Design review of a minibinder against a DUF2283 domain-containing protein

The target is a DUF2283 domain-containing protein from unclassified Eubacteriales, and the sequence shown may be just one domain of it. Its binding site spans strands and loops, mixing hydrophobic side chains with many acidic ones.

Target sequence: MLNYNFDKNDDILYVTIGYPIPSYGEEDIEGIILRKSMQTHELAGITILDFRDRLKNHKEDLSSLPITLNLKEIENKILCA

Starting minibinder, 81 residues: MSEEEKMYEEFEKIFQAKKNELREILKKVRDERGVKISDEEIEKIVEIKFSPPYSMIIAGISERELEKIANMNIEEVAENQ

Folding the sequences together gives this model.
């Protein structure tokens, strides 16, 4: 289950897989951080900088992620804020 | 001490280190831009970013991400002066 937290002020989308757990970040794509469990090294979440800009201008960065985002849910939360 | 307890203790150290790093970057950006905010106001920004919902996530972010947060928050203060 994916959980989304959008920091509107800083334009950062935090995606968490399941429950929050202690993790570390790996930034293979500039501005996209893969968070991995400190215990298992499995993907625990993704942090996306400049999210609204990527959604508008660079959607290919979002389609290359190791997980599929629920864009309808994300857009609804942003529009209803 | 269990493996889980050791992991959370290590995570706490990383959390405090990142918190200190953001504080220092904010001071650096403030001084570079000549923005007139107190150390107490900087501490309030740090506490917001290191509080829920971000608290378990923030330890996994990069120095680049912290610099972006610092620049955006200092720029916001400057716009109100």
């Amino acid at each position: 289950m994916l959980n989304y937290n959008f920091d509107k002020n800083d334009d950062i989308l935090y995606v968490t897989i399941g429950y929050p757990i202690p993790s570390y970040g790996e930034e293979d794509i500039e501005g996209i951080i893969l968070r991995k469990s400190m215990q298992t090294h499995e993907l625990a979440g993704i942090t996306i900088l400049d999210f609204r800009d990527r959604l508008k201008n660079h959607k290919e960065d979002l389609s290359s992620l190791p997980i599929t985002l629920n864009l309808k849910e994300i857009e609804n939360k942003i529009l209803c804020a | 001490m269990s493996e889980e307890e050791k992991m959370y203790e290590e995570f706490e150290k990383i959390f405090q280190a990142k918190k200190n790093e953001l504080r220092e970057i904010l001071k650096k950006v403030r001084d570079e831009r000549g923005v007139k905010i107190s150390d107490e106001e900087i501490e309030k920004i740090v506490e917001i970013k290191f509080s829920p919902p971000y608290s378990m996530i923030i330890a996994g972010i990069s120095e680049r991400e912290l610099e972006k947060i610092a620049n955006m928050n200092i720029e916001e203060v400057a716009e109100n002066q």

All structures and binding effects described here are computed predictions, not laboratory measurements. Each trial alters the reference, meaning the best design so far. Substitutions are always in the binder, and the target's residues are marked as such.

1. The first trial combines p.Phe11Tyr, p.Arg64Lys, p.Glu65Leu and p.Glu76Val. Phe11 rests on target Pro22 and Met38, Arg64 pairs with target Glu27, Glu65 meets target Leu49, and Glu76 grazes target Asn9. Modelled against the target, the variant shows essentially no change in affinity, so the reference stays. Tyr11 keeps the same partners, Lys64 pairs with target Glu30, and Leu65 adds target Ile33. Conserving the ring and the positive charge plausibly preserves their roles.

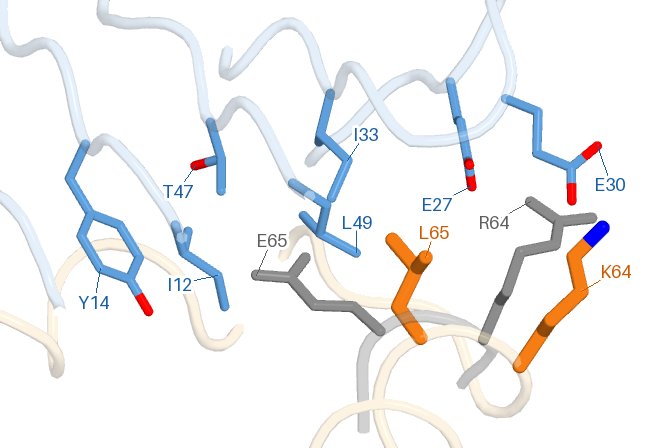
Binder p.Glu65Leu and p.Arg64Lys near target Glu27, Glu30, Ile33 and Leu49, with old side chains gray, new ones orange and target residues blue. Here and below, any dashes link polar atoms that lie close in one sampled model; the text follows the consensus of the predictions, so the two can differ.

2. Next come p.Glu10Arg, p.Lys49Glu, p.Glu65Gln and p.Glu76Lys. Glu10 lies against target Met38, Lys49 forms salt bridges with target Asp7 and Asp10, and Glu65 and Glu76 border target Leu49 and Asn9, respectively. This variant is predicted to bind about the same and is not kept. Gln65 hydrogen-bonds to target Tyr14, while Glu49 faces like charges. A helpful bond may be offsetting repulsion, or neither may matter much.

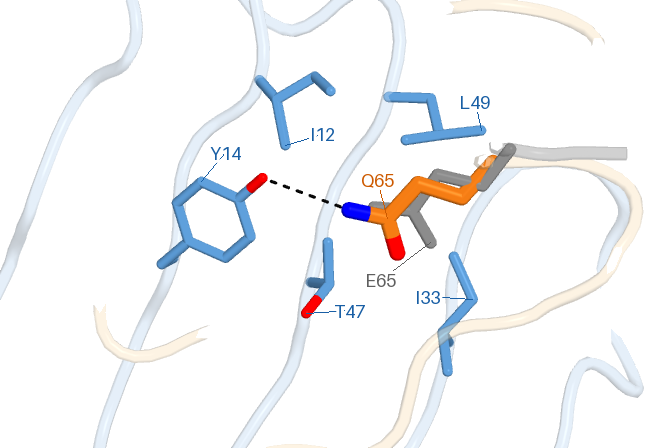
Binder p.Glu65Gln beside target Ile12, Tyr14 and Leu49.

3. This trial makes p.Lys49Trp, p.Glu65Arg, p.Lys68Phe and p.Glu76Lys. Lys49 pairs with target Asp7 and Asp10, and Lys68, on helix 4, with target Asp50. The binder is now expected to bind less readily. It has no reliable placement, so new contacts cannot be read. Exchanging two lysines for bulky, uncharged rings probably suits this acidic surface poorly.

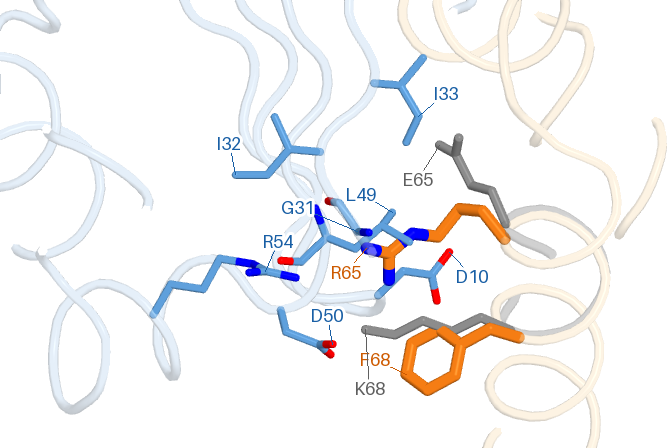
Binder p.Glu65Arg and p.Lys68Phe, laid onto the reference pose, near target Asp10, Leu49 and Asp50.

4. Substitutions p.Glu65Lys and p.Met72Phe alter helix 4, where Glu65 touches target Leu49 and Met72 touches target Asp10. Modelling suggests that the binder retains its affinity, and the reference stands. Lys65 pairs with target Glu30 and Phe72 meets target Asn9, but Arg64 loses its bridge to target Glu27. One charge pair may simply replace another.

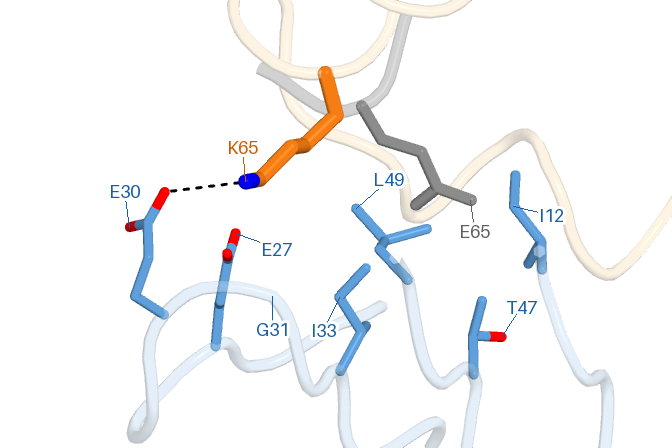
Binder p.Glu65Lys near target Glu27, Glu30 and Leu49.

5. Here the substitutions are p.Pro53Leu, p.Asn73His and p.Glu76Thr. Loop residue Pro53 rests on target Asn5, Asn73 hydrogen-bonds to target Asp10, and Glu76 grazes target Asn9. Computed affinity is about unchanged, and the variant is set aside. Leu53 and Thr76 have no lasting partners and His73 only brushes target Asp10, while Ile57 gains a backbone hydrogen bond with target Arg35. The original edge contacts appear replaceable.

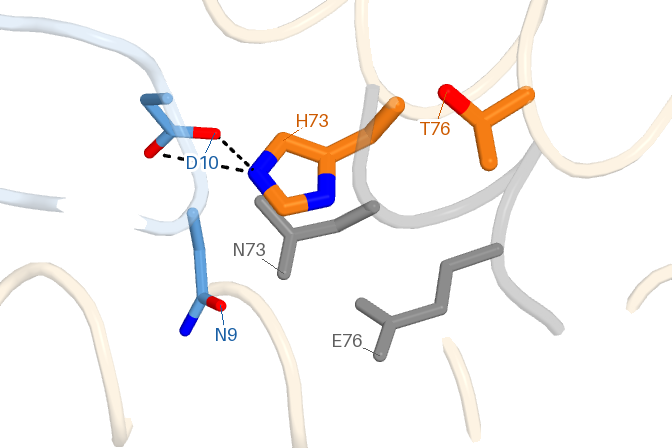
Binder p.Asn73His and p.Glu76Thr beside target Asn9 and Asp10.

6. The lone substitution p.Ala78Leu enlarges a helix 4 residue that lies off the interface. The variant is predicted to bind about the same and is not retained. Leu78 also stays clear of the target, which likely explains why the added hydrophobic surface brings nothing.

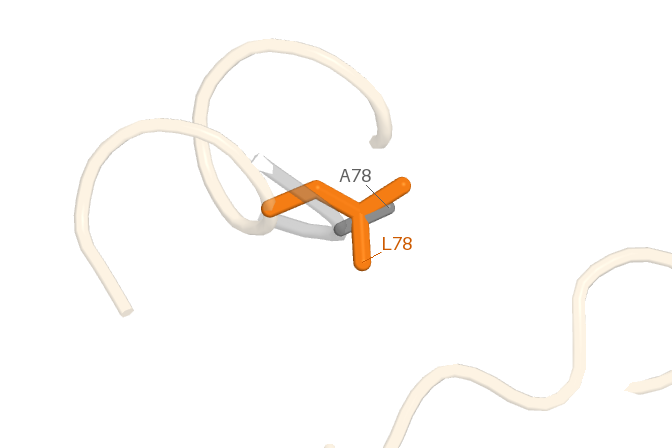
Binder p.Ala78Leu, with no target residue near enough to draw.

7. This trial joins p.Ala59Thr, p.Glu65Gln and p.Glu76Thr. Ala59, on helix 3, grazes target Ser23, Glu65 meets target Leu49, and Glu76 grazes target Asn9. The binder is now expected to bind far more readily and becomes the reference. Thr59 hydrogen-bonds to the backbone of target Ser23, Gln65 to target Tyr14, and Thr76 to target Asn9. Neutral polar groups plausibly supply these bonds without repelling an acidic target. Gln65 and Thr76 each appear in earlier variants without a gain, which points to Thr59 or the combination, though neither is isolated.

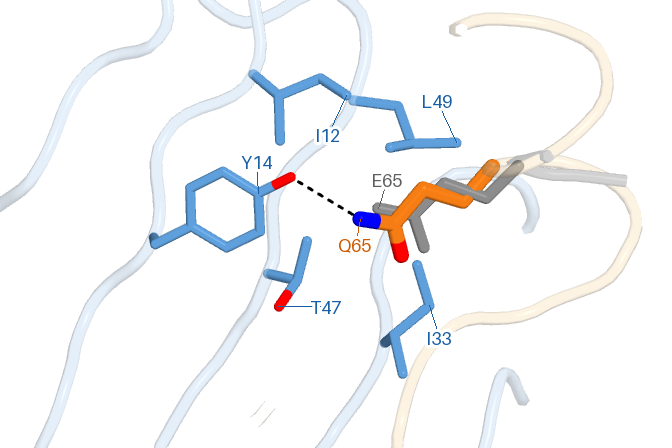
Binder p.Glu65Gln among target Tyr14, Ile33 and Leu49.

8. The next set is p.Glu4Asn, p.Lys49Leu, p.Lys68Thr and p.Thr76Ser. Glu4 has no steady partner, Lys49 bridges target Asp7 and Asp10, and Thr76 bonds to target Asn9. Lys68 pairs with target Asp50, bonds to the backbone of target Asp10, and lies along target Asp11, Ile12 and Leu49. Modelling suggests a large loss of affinity, with no dependable binding geometry. Threonine is probably too short to replace Lys68, although the other substitutions may contribute.

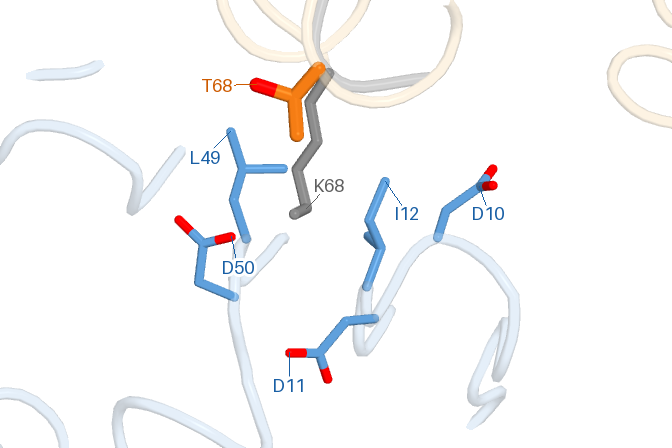
Binder p.Lys68Thr, laid onto the reference pose, near target Asp10, Ile12 and Asp50.

9. Substitutions p.Met7Lys and p.Lys68Asn come together. Met7, on helix 1, covers target Pro22, Met38 and Gln39, while Lys68 links target Asp10 and Asp50. Modelled against the target, the variant shows a large loss in affinity and cannot be placed with confidence. Every variant lacking Lys68 has lost ground, suggesting a need for its reach and charge, but putting a charge on the hydrophobic patch at binder position 7 could also hurt.

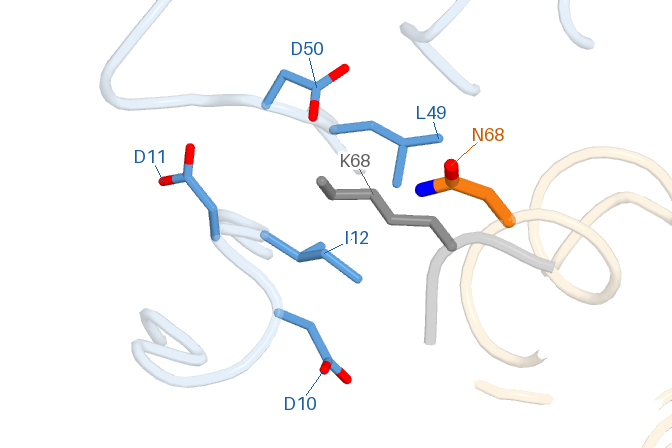
Binder p.Lys68Asn near target Asp10, Leu49 and Asp50.

10. This trial pairs p.Pro53Tyr with p.Arg64Gly. Pro53 now only brushes target Asn5, whereas Arg64 bridges target Glu27 and Glu30 and leans on target Leu49. The variant is predicted to bind far worse. Gly64 offers no stable contact, the binder shifts, and Gln65 loses its bond to target Tyr14. Since Pro53 is replaced without a net cost in trial 5, losing arginine is the likelier cause, and glycine may also loosen helix 4.

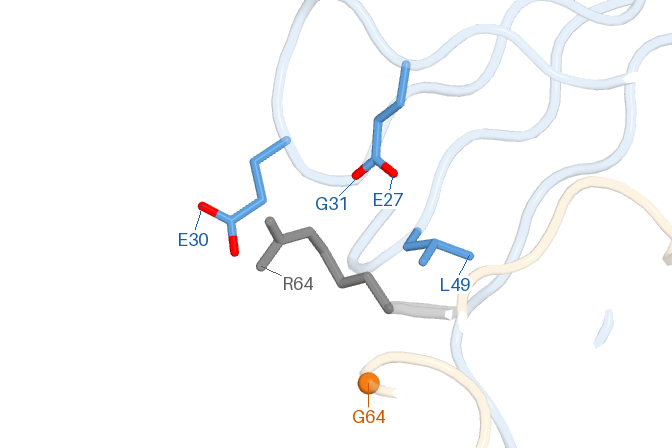
Binder p.Arg64Gly near target Glu27, Glu30 and Leu49.

11. Helix 3 receives p.Ile57Glu and p.Thr59Ala. Ile57 sits against target Tyr14 and Arg35, and Thr59 bonds to the backbone of target Ser23. The binder is now expected to bind less readily. Glu57 keeps both neighbours and adds a hydrogen bond to target Thr16, while Ala59 loses touch. The missing hydroxyl, the cost of partly burying a carboxylate, or both could be responsible.

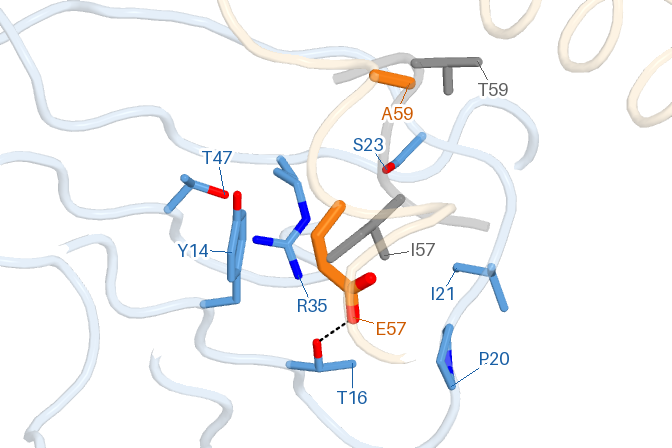
Binder p.Ile57Glu and p.Thr59Ala near target Tyr14, Thr16, Ser23 and Arg35.

12. Next are p.Phe11Ile, p.Ser62Arg and p.Asn73His. Phe11 covers target Pro22 and Met38, loop residue Ser62 bonds to target Glu27 beside target Ile33, and Asn73 bonds to target Asp10. Modelling suggests that the binder loses much of its affinity. Arg62 gains a salt bridge to target Glu27 and a bond to the backbone of target Gly25, but Ile11 misses target Met38, Tyr8 leaves target Pro22, and binder positions 73 and 76 lose their hydrogen bonds. These scattered losses apparently outweigh any local gain.

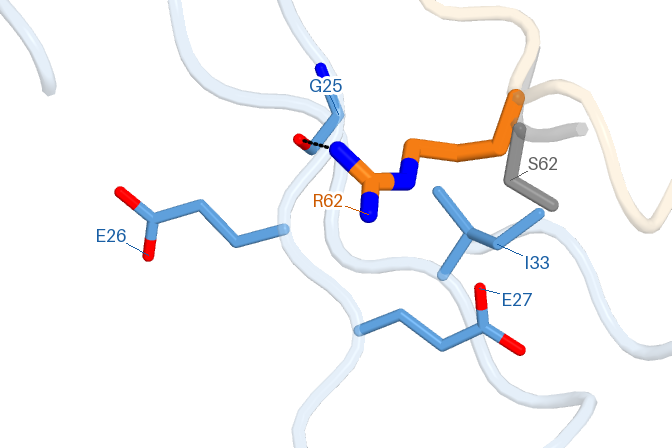
Binder p.Ser62Arg beside target Gly25, Glu27 and Ile33.

13. This trial makes p.Glu10Val and p.Arg64Gln. Glu10 touches target Met38, and Arg64 pairs with target Glu27 and Glu30. The computed result is a loss in affinity. Val10 keeps its neighbour, but Gln64 disengages and Gln65 again loses its bond to target Tyr14. The positive charge at binder position 64 may help seat the adjoining helix.

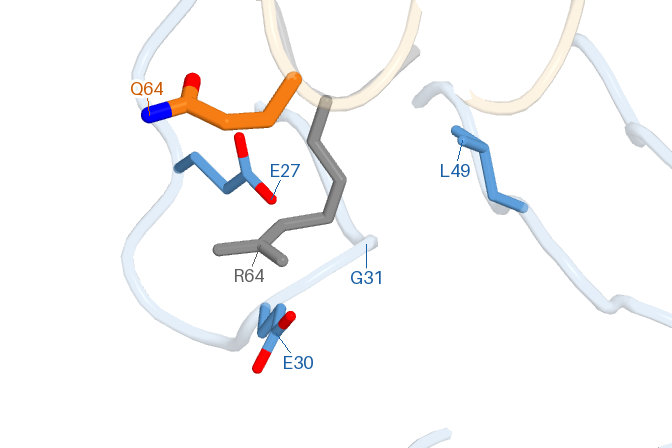
Binder p.Arg64Gln near target Glu27 and Glu30.

14. The single substitution p.Ile61Met changes a loop residue with no consistent target contact. The variant is predicted to bind better and becomes the reference. Met61 only brushes target Tyr14, and Gln65 loses contact with target Ile33. The gain belongs to this substitution, but the contacts do not explain it.

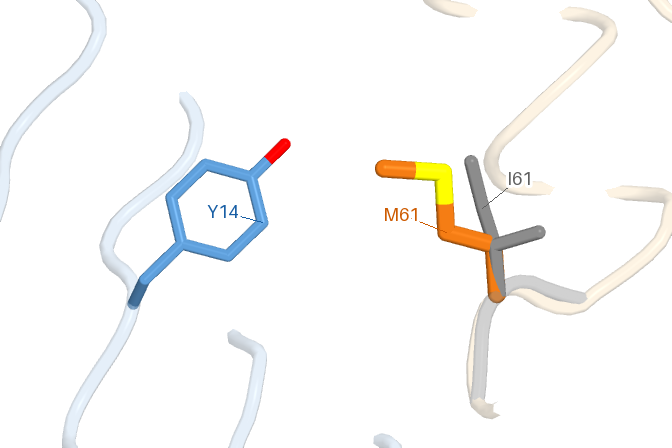
Binder p.Ile61Met near target Tyr14.

15. Substitutions p.Ile14Phe and p.Met61Arg replace residues that lightly touch target Met38 and Tyr14, respectively. The binder is now expected to bind far less readily. Its Phe14 grazes target Ser23, Arg61 finds no steady partner, and Ser62 leaves target Ile33. Such small contact changes hardly explain the loss, so the binder's own packing may be disturbed.

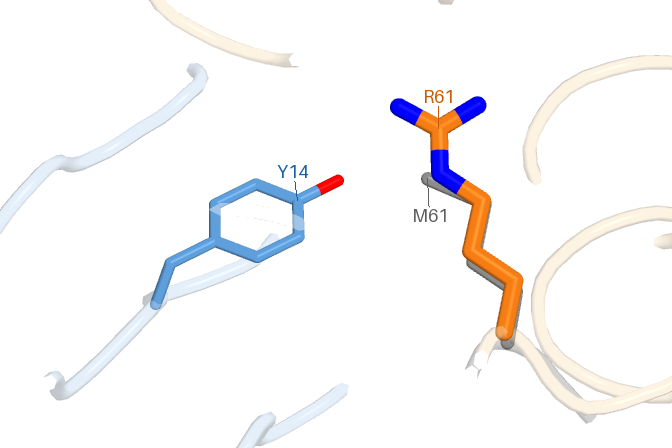
Binder p.Met61Arg near target Tyr14.

16. This trial couples p.Ser62Thr with p.Asn80Gln. Ser62 bonds to target Glu27 and touches target Ile33, while Asn80 lies outside the interface. Modelling suggests that the binder gains affinity, and both substitutions enter the reference. Thr62 preserves those contacts and also rests against target Glu27, whereas Gln80 remains unengaged. Threonine's extra methyl group probably improves the fit, though it is not tested alone.

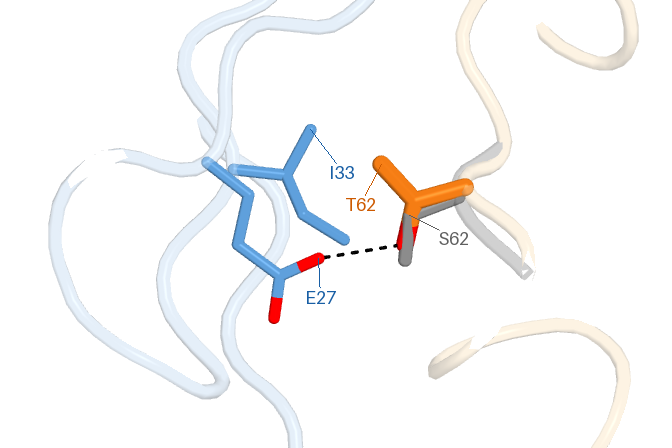
Binder p.Ser62Thr beside target Glu27 and Ile33.

17. Here the set is p.Met7Gln, p.Met56Ala and p.Arg64Tyr. Met7 covers target Pro22, Met38 and Gln39, Met56 spans target Pro20, Ile21 and Pro22, and Arg64 bridges target Glu27 and Glu30. Modelled against the target, the variant shows a large loss in affinity. Gln7 merely grazes target Gln39, Ala56 reaches only target Pro20, and Tyr64 stays in contact without salt bridges. Thinner hydrophobic cover and lost charge pairing could both contribute.

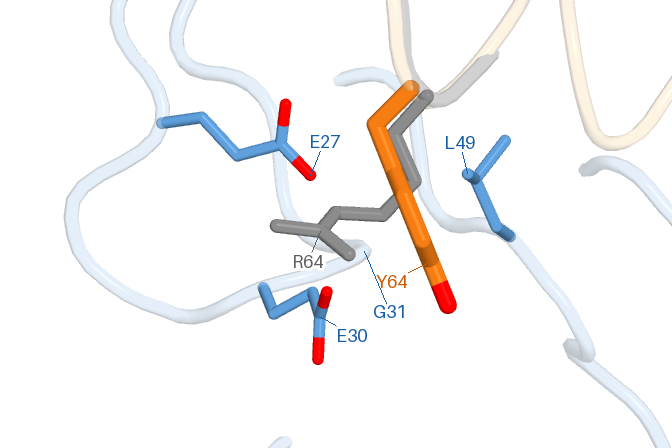
Binder p.Arg64Tyr near target Glu27, Glu30, Gly31 and Leu49.

18. This trial combines p.Lys49Asp, p.Met56Leu, p.Arg64Met and p.Asn73Arg. Lys49 and Arg64 pair with separate acidic patches, Met56 covers the target loop from Pro20 to Pro22, and Asn73 bonds to target Asp10. The variant is predicted to bind far worse, and its position on the target is uncertain. Removing salt bridges at both patches is a plausible cause, though trial 2 cautions against blaming an acid at binder position 49 alone.

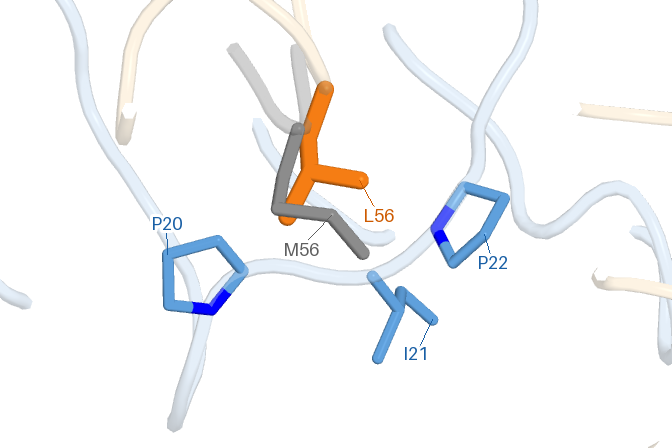
Binder p.Met56Leu beside target Pro20, Ile21 and Pro22.

19. The substitutions are p.Ala17Glu, p.Phe50Ile, p.Gly60Ala and p.Glu67Arg. Of the old residues, only Gly60 on helix 3 engages the target, through a backbone-to-backbone hydrogen bond with target Ser23. The binder is now expected to bind more readily, and all four are kept. Ala60 nestles against target Ser23, Tyr24 and Arg35, and Thr59 gains target Met38, while Glu10 and Ile69 lose target Met38 and Ile12, respectively. The new methyl may fill a small gap, but indirect effects of the other substitutions remain possible.

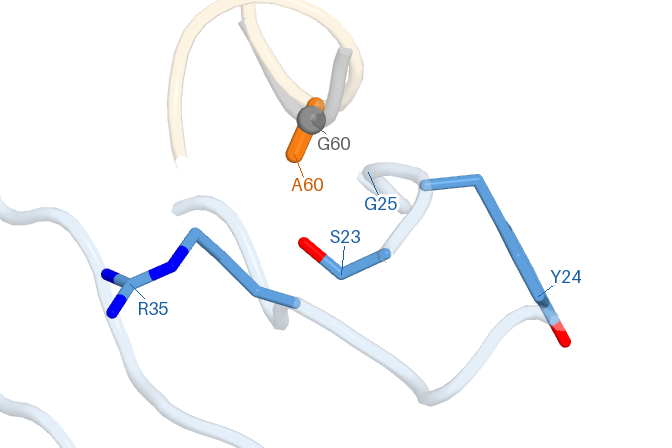
Binder p.Gly60Ala among target Ser23, Tyr24, Gly25 and Arg35.

The best design overall comes from trial 19 and also carries the substitutions of trials 7, 14 and 16. It is predicted to bind far better than the start, with a confidently modelled interface.

Final sequence: MSEEEKMYEEFEKIFQEKKNELREILKKVRDERGVKISDEEIEKIVEIKISPPYSMIITAMTERQLRKIANMNIETVAEQQ

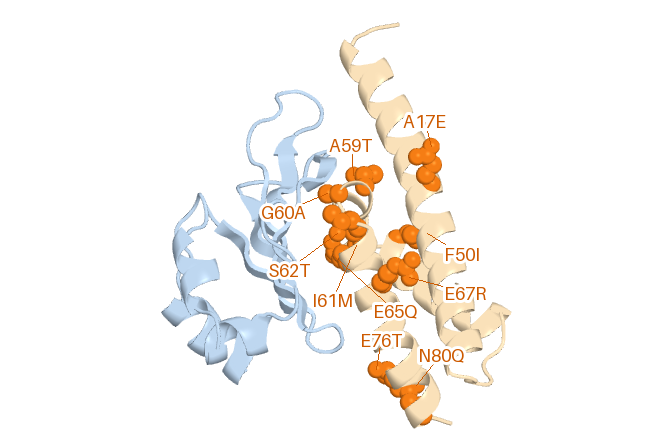
The whole final complex, with the target pale blue, the binder pale orange and side chains that differ from the start as orange spheres.

The predictions favor long, positive binder side chains facing the target's acids, especially Arg64 at target Glu27 and Glu30 and Lys68 at target Asp50. Lysine is tolerated at position 64 in one early variant. Lys49 complements target Asp7 and Asp10, though the evidence that it is needed is weaker. Hydrophobic Met7, Tyr8, Phe11 and Met56 together cover the patch formed by target Pro20 to Pro22 and Met38.

Around these anchors, the predictions favor neutral hydrogen-bonding residues: Thr59 at target Ser23, Thr62 at target Glu27, Gln65 at target Tyr14 and Thr76 at target Asn9. Small Ala60 fits against target Tyr24 and Arg35, and methionine is preferred at binder position 61 despite little direct contact.

The changes to avoid, judged from combined substitutions, are removing the positive charge at binder position 64 or 68, shrinking the hydrophobic cover or making it polar, and placing a charge at position 57 or 61. A new salt bridge or hydrogen bond is no assurance of better predicted binding when established contacts are lost along with it.